# Fitting a minibinder to an ACT domain-containing protein

An arginine at the very end of the target chain marks one edge of this binding site, which otherwise consists mostly of strands with hydrophobic patches and exposed histidines. The target is an ACT domain-containing protein from Demequina, possibly just one domain of it, and the binder has 65 residues. All structures and binding effects here are computed, and only experiments could confirm them.

Target sequence: MSTITQRWFAFIEVEDRSGASAALTGVFSERGVSFGSVSTLDVHDGRGTMSVEFAASERLAQVLVRTLERLAVVVSVALVRADDAGVRAVAVLTGIPSEPEVPAEVSVHRHDDAAGGITMLVGPLPSVSAAVAELRPRGATVQALTVLPPR

Starting binder: PTPEEAAARYMRNFRSFERFLYRMERRVSRKLGWSEERRRNLRRLVDEAIEERRPVVEERIRALR

Structure prediction before any mutation:
Amino acid sequence: MSTITQRWFAFIEVEDRSGASAALTGVFSERGVSFGSVSTLDVHDGRGTMSVEFAASERLAQVLVRTLERLAVVVSVALVRADDAGVRAVAVLTGIPSEPEVPAEVSVHRHDDAAGGITMLVGPLPSVSAAVAELRPRGATVQALTVLPPR
Amino acid sequence: PTPEEAAARYMRNFRSFERFLYRMERRVSRKLGWSEERRRNLRRLVDEAIEERRPVVEERIRALR
Repeated sequence: MSTITQRWFAFIEVEDRSGASAALTGVFSERGVSFGSVSTLDVHDGRGTMSVEFAASERLAQVLVRTLERLAVVVSVALVRADDAGVRAVAVLTGIPSEPEVPAEVSVHRHDDAAGGITMLVGPLPSVSAAVAELRPRGATVQALTVLPPR
Repeated sequence: PTPEEAAARYMRNFRSFERFLYRMERRVSRKLGWSEERRRNLRRLVDEAIEERRPVVEERIRALR
């Protein structure tokens, strides 16, 4: 019943067919819903998993999910609030010369080089986002940030 | 869900995580025009993340059975 706009991720399993991405984005655009990122997370055995980040009220988000579920190409839809603790992320950063301080639940993988190294963060989206937000003003460049569905 | 269904879901999610990380490595390296050395270094980090995750997933599956 909320009319307040919130951030969501839809994790959509689709048949890997030509036009699937266009069909998915068409559902959002037909209703005037702005969407942020659209990512292909996995393609395997004739199926793909995609994520769509968007802003909508809970009611509109539920309408979008039901519309998506009716598409022939869609196998399943998982709707998750963007602040859900189960949502995970992977970030790739450069320009960090030493081990960063990050929340304990974030895994850090680094390779140092003369140019400040490559750092990869894996963990809950809020924790990875907070770490990235602290590192950007200190010179970190975000080369990738991708959201993964809850486990 | 049955224990078998839950285990299958954990394994599917882990394999998807693996494929995603390798896909991401290729995408980042290609888009940024990274040297072969930098690409190999990112791939090494991807391998580390996968191996760090593997026993966690395996233990979850064992706990179901």

Binder helix 1 lies across target L41, D42, V90 and L148, while helix 2 covers H109, H111, I118 and M120. Each step mutates the running best and is compared with it. Mutations always refer to the binder.

## Step 1: E48F and E52T

In helix 2, E48 grazes target H109, and E52 hydrogen-bonds to target S107 and H109. What happens with phenylalanine and threonine in their places?

Result: The calculation strongly disfavors the pair. F48 rests against H109, but T52 loses steady contact. An aromatic ring may suit this polar patch poorly, though either mutation could contribute.

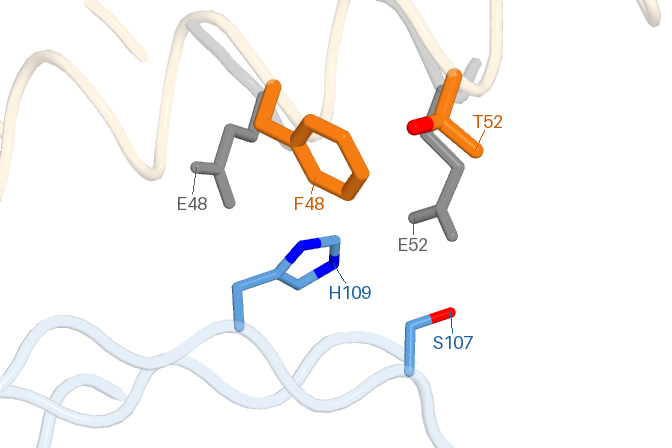
E48F and E52T near target S107 and H109, with old side chains gray, new ones orange and target residues blue. Each close-up shows one of several predicted models, with close polar atoms joined by dashes; the discussion ignores those that don't recur across predictions.

## Step 2: N13R and R23P

In helix 1, N13 brushes target R151 and R23 leans on target T40. How do arginine and proline fare here?

Result: A much weaker binder is expected. R13 meets R151 and P23 touches L41 and D42, while binder S16 and R19 lose their bonds to D42. Proline probably distorts the helix, and R13 brings like charges together.

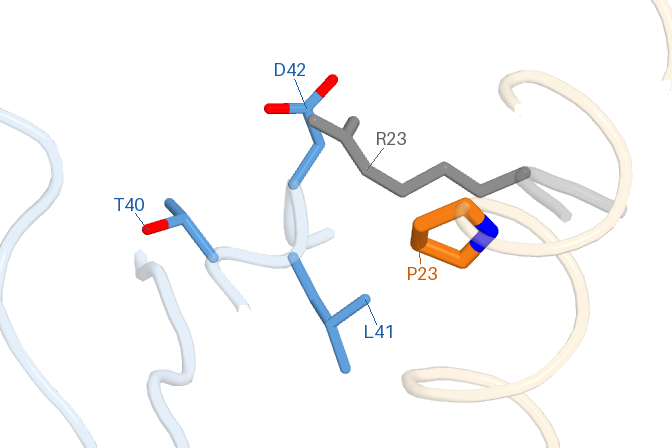
R23P beside target T40, L41 and D42.

## Step 3: R9E and K31R

Neither R9 nor K31, toward opposite ends of helix 1, touches the target steadily. Does reversing one charge and reshaping the other matter?

Result: The design outperforms in silico and becomes the running best. E9 forms a salt bridge with target R151, and R31 hydrogen-bonds to the backbone of target Q143. Arginine's longer reach and extra donors plausibly allow that bond, but the two contributions are not separated.

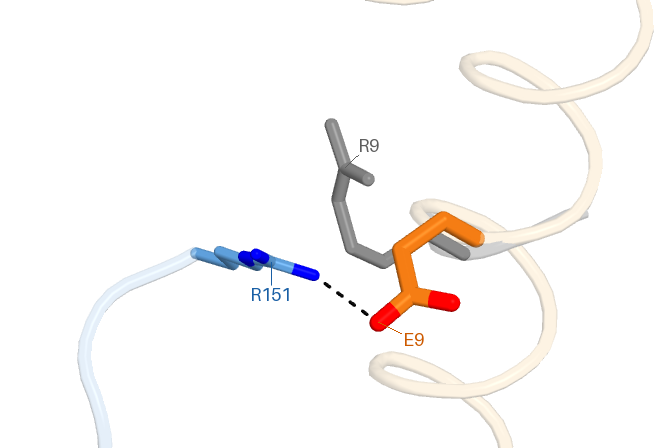
R9E with target R151.

## Step 4: R31Y and V46F

R31 bonds to the target Q143 backbone, and V46 in helix 2 touches target M120. What would aromatic rings do?

Result: They are predicted to be very harmful. Y31 has no stable partner, and F46 still contacts only M120. The lost bond probably matters, and the larger residue at 46 may cause crowding.

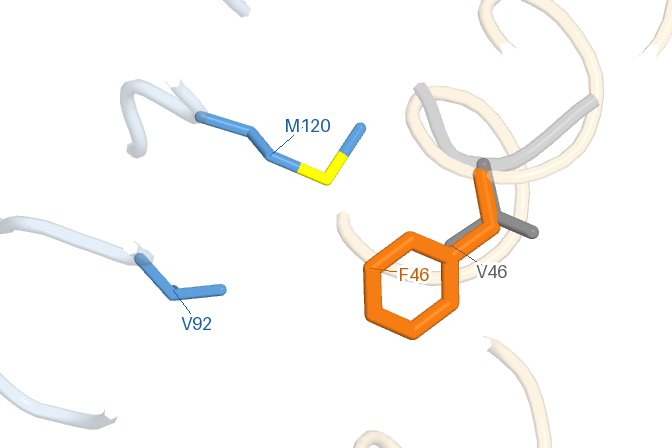
V46F near target V92 and M120.

## Step 5: R19K and E52D

R19 in helix 1 forms a salt bridge with target D42 and touches H44, while E52 bonds to S107 and H109. What follows from shorter side chains of the same charge?

Result: The pair is disfavored by the calculation. K19 loses steady contact, D52 scarcely reaches H109, and binder S16 releases D42. Charge alone seems insufficient without suitable reach and geometry.

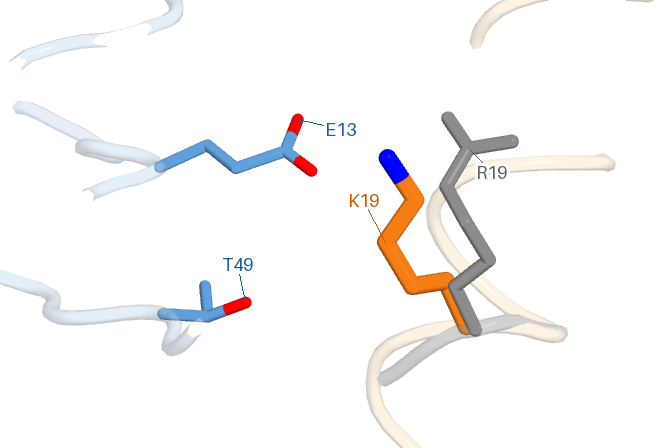
R19K with target E13 and T49, the old binder overlaid on the new pose.

## Step 6: R31N and R38H

R31 holds the target Q143 backbone. R38 in helix 2 pairs with target D113 and lies against I118. How do asparagine and histidine compare?

Result: The variant underperforms in silico. N31 loses its hold, and H38 only skims D113 and I118. Both are probably too short, and histidine is usually uncharged.

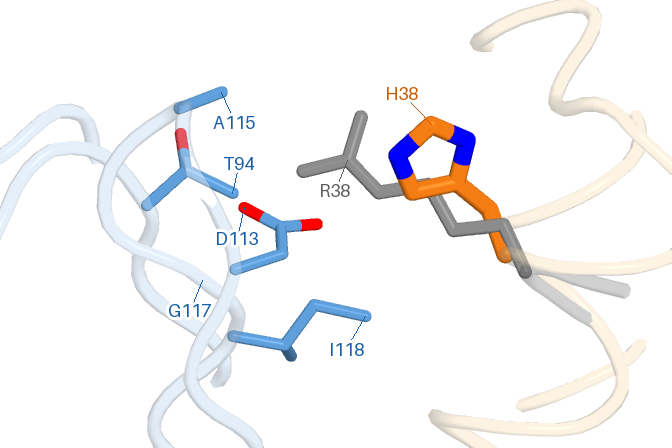
R38H near target T94, D113, A115, G117 and I118.

## Step 7: E9R and F20R

E9 pairs with target R151, while F20 in helix 1 sits among target L41, V90, T146 and L148. What does arginine do at both positions?

Result: Weaker binding is expected. R9 loses the salt bridge. R20 keeps L41 and L148 but trades V90 and T146 for D42 and P149. A charge in this largely hydrophobic patch is a likely cost.

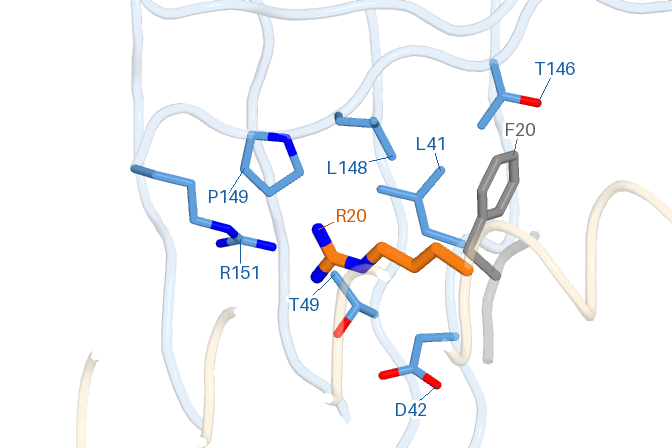
F20R among target L41, D42, T49, T146, L148, P149 and R151.

## Step 8: S16R and F20I

S16 in helix 1 hydrogen-bonds to target D42, and F20 touches L41, V90, T146 and L148. What happens when the first grows and the second shrinks?

Result: The calculation favors the pair, making this the running best. R16 lies against D42 and P149, while I20 contacts L41, L148 and P149. Isoleucine may fit this patch more comfortably, although neither mutation is tested alone.

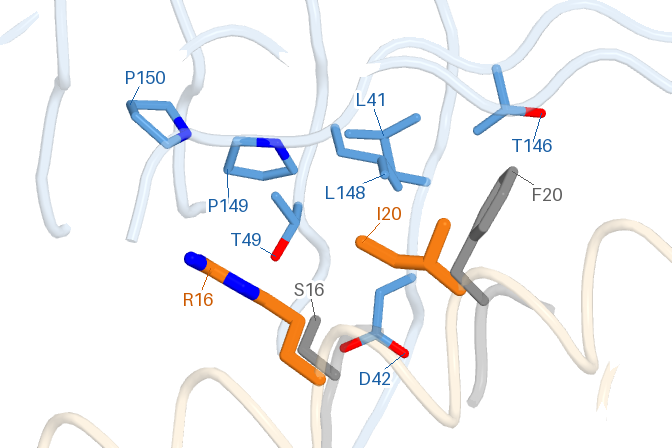
S16R and F20I with target L41, D42, T49, T146, L148, P149 and P150.

## Step 9: R16V and E48P

R16 touches target D42 and P149, and E48 now hydrogen-bonds to target H109. How do valine and proline change things?

Result: The combination is predicted to be harmful. V16 keeps both neighbors, but P48 hardly reaches H109. Helix 1 gains contacts around target P150 and R151 while losing T40. Proline cannot make the side-chain bond and may bend helix 2.

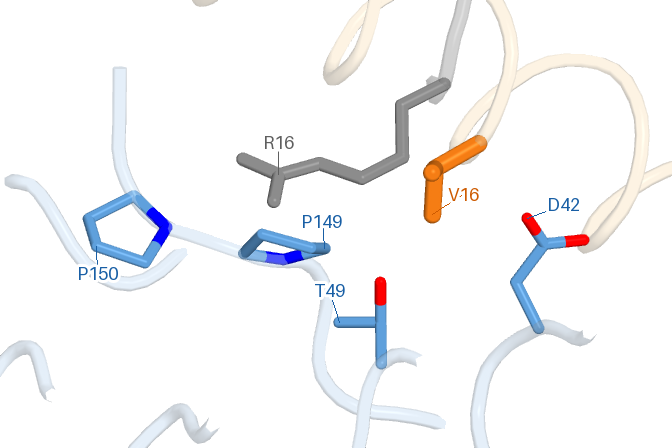
R16V near target D42, T49, P149 and P150.

## Step 10: N13Q and R23H

N13 rests against target R151, and R23 bonds to the backbone of target T40. What is the effect of glutamine and histidine?

Result: The pair is predicted to be harmless but brings no gain, so it is not kept. Q13 stays with R151, and H23 moves to L41 and D42. The T40 bond appears replaceable.

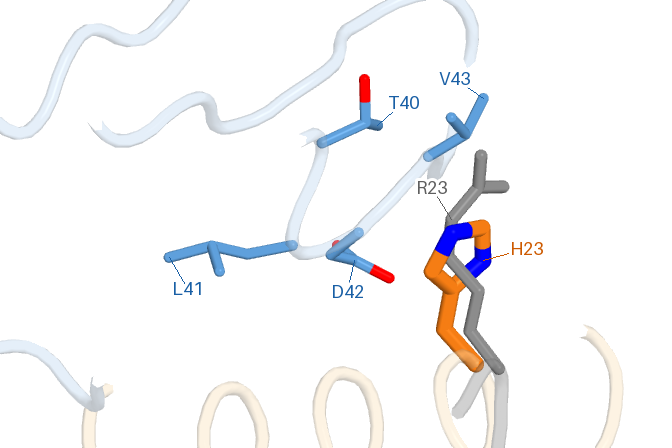
R23H beside target T40, L41, D42 and V43.

## Step 11: E9S and E52K

E9 pairs with target R151, and E52 bonds to target S107 and H109. What if one charge is removed and the other reversed?

Result: The calculation sees little difference, and the running best stays. S9 loses the salt bridge, while K52 bonds to S107 only. Neither acid seems essential, which hints that R31 mattered in step 3.

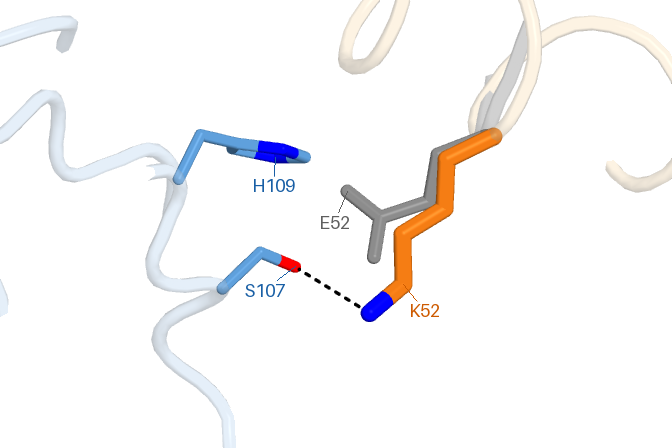
E52K with target S107 and H109.

## Step 12: I20N and R31T

I20 touches target L41, L148 and P149, and R31 bonds to the Q143 backbone. How do small polar residues fare?

Result: The design underperforms badly in silico. N20 keeps L41 and L148 and bonds to the D42 backbone, while T31 loses contact. That new bond probably cannot repay both the lost Q143 bond and a polar group in a hydrophobic patch.

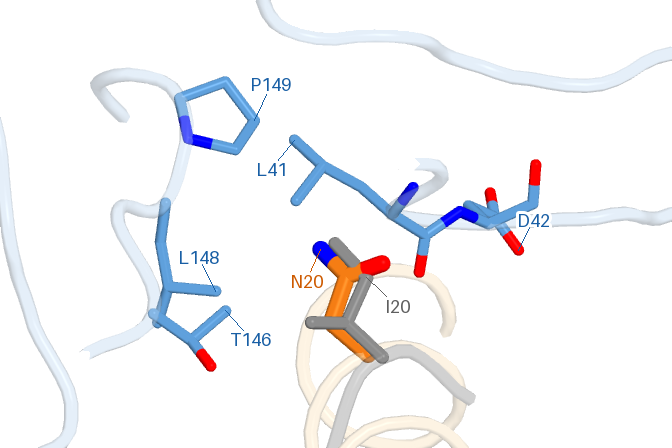
I20N among target L41, D42, T146, L148 and P149.

## Step 13: N41D and E48S

In helix 2, N41 hydrogen-bonds to target H111 and E48 to target H109. What changes with aspartate and serine?

Result: Predicted binding is about the same, and neither mutation is kept. Both bonds survive, although D41 sits near the like-charged target D113. Hydrogen bonding may count for more than charge at these histidines.

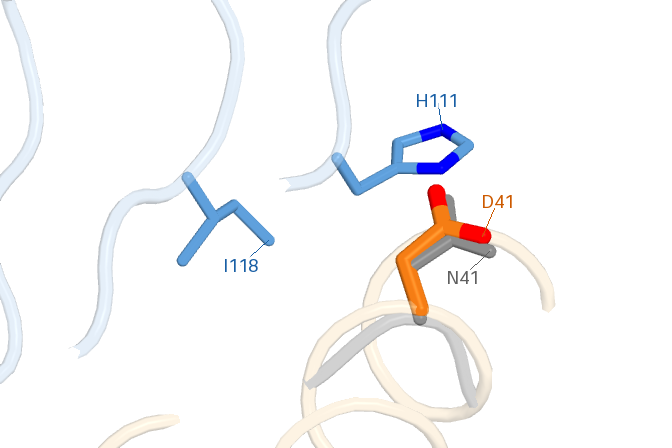
N41D near target H111 and I118.

## Step 14: N13G and R16S

N13 touches target R151, and R16 touches target D42 and P149. What happens when both are trimmed?

Result: The calculation is largely indifferent, so the running best stands. G13 only brushes R151, and S16 has no steady partner. These contacts look dispensable, which suggests, without proving, that F20I drove step 8.

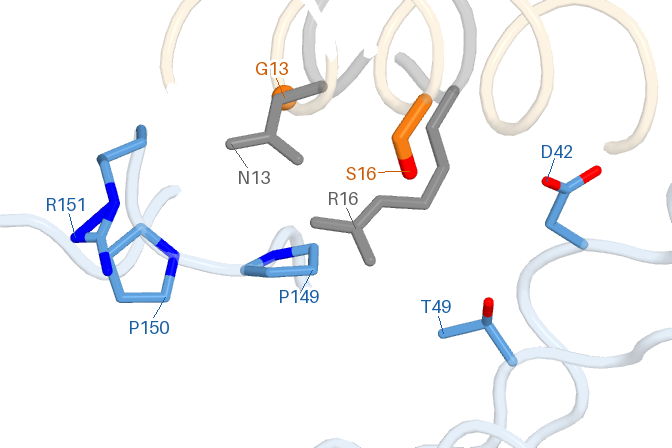
N13G and R16S near target D42, T49, P149, P150 and R151.

## Step 15: M24I and E52N

M24 in helix 1 contacts target V90, V92 and A144, while E52 bonds to S107 and H109. How do isoleucine and asparagine compare?

Result: The variant performs similarly in silico and is not kept. I24 touches V90 and T146, apparently an adequate hydrophobic substitute. N52 loses both bonds, which suggests that changes at 48 and 19 carried much of the cost in steps 1 and 5.

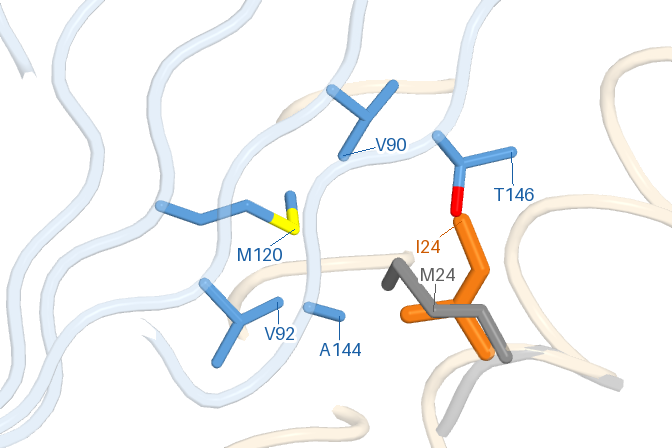
M24I among target V90, V92, M120, A144 and T146.

## Step 16: R19K and L45I

R19 pairs with target D42 and touches H44. L45 in helix 2 contacts target H109, R110, H111, I118 and M120. What do two conservative swaps do?

Result: A weaker binder is expected. K19 touches D42 and bonds to H44, but the salt bridge disappears. I45 keeps the same neighbors, while binder R16 and I20 lose P149 and E48 loses its H109 bond. As in step 5, lysine seems a poor stand-in, though I45 may contribute.

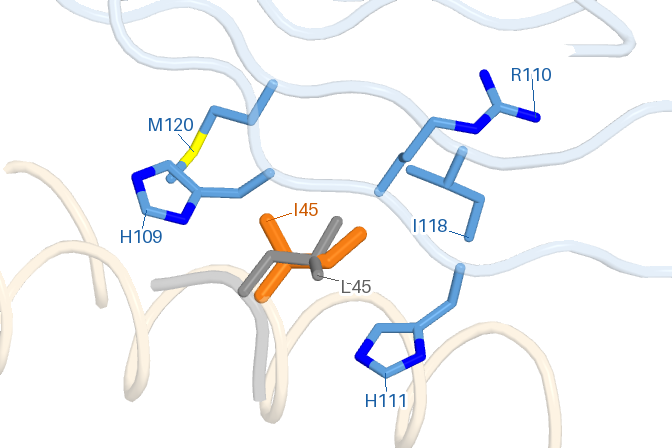
L45I against target H109, R110, H111, I118 and M120.

## What the target wants

The best design comes from step 8 and carries R9E, S16R, F20I and K31R. It far outperforms the start in silico, and its interface is predicted with confidence.

Final binder: PTPEEAAAEYMRNFRRFERILYRMERRVSRRLGWSEERRRNLRRLVDEAIEERRPVVEERIRALR

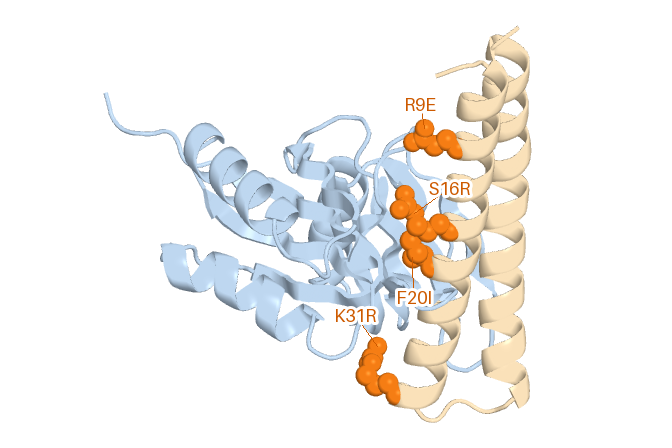
The final complex, with the target pale blue, the binder pale orange and side chains that differ from the start as orange spheres.

The predictions favor a hydrophobic center, with isoleucine at binder position 20 against target L41, L148 and P149, and methionine or isoleucine at 24 over V90. Binder F17, L21, W34, L42, L45 and V46 extend that surface, though most go untested.

Around it, they favor arginines at 19 for target D42, at 31 for the Q143 backbone and, more tentatively, at 38 for D113. Polar side chains able to hydrogen-bond suit 41 and 48, facing target H111 and H109. Positions 9, 13, 16, 23 and 52 tolerate several alternatives.

Because mutations come in pairs, individual blame remains an inference. Still, the predictions argue against helix prolines, polar or charged residues at 20, phenylalanine at 46 or 48, and replacing the arginines at 19, 31 and 38.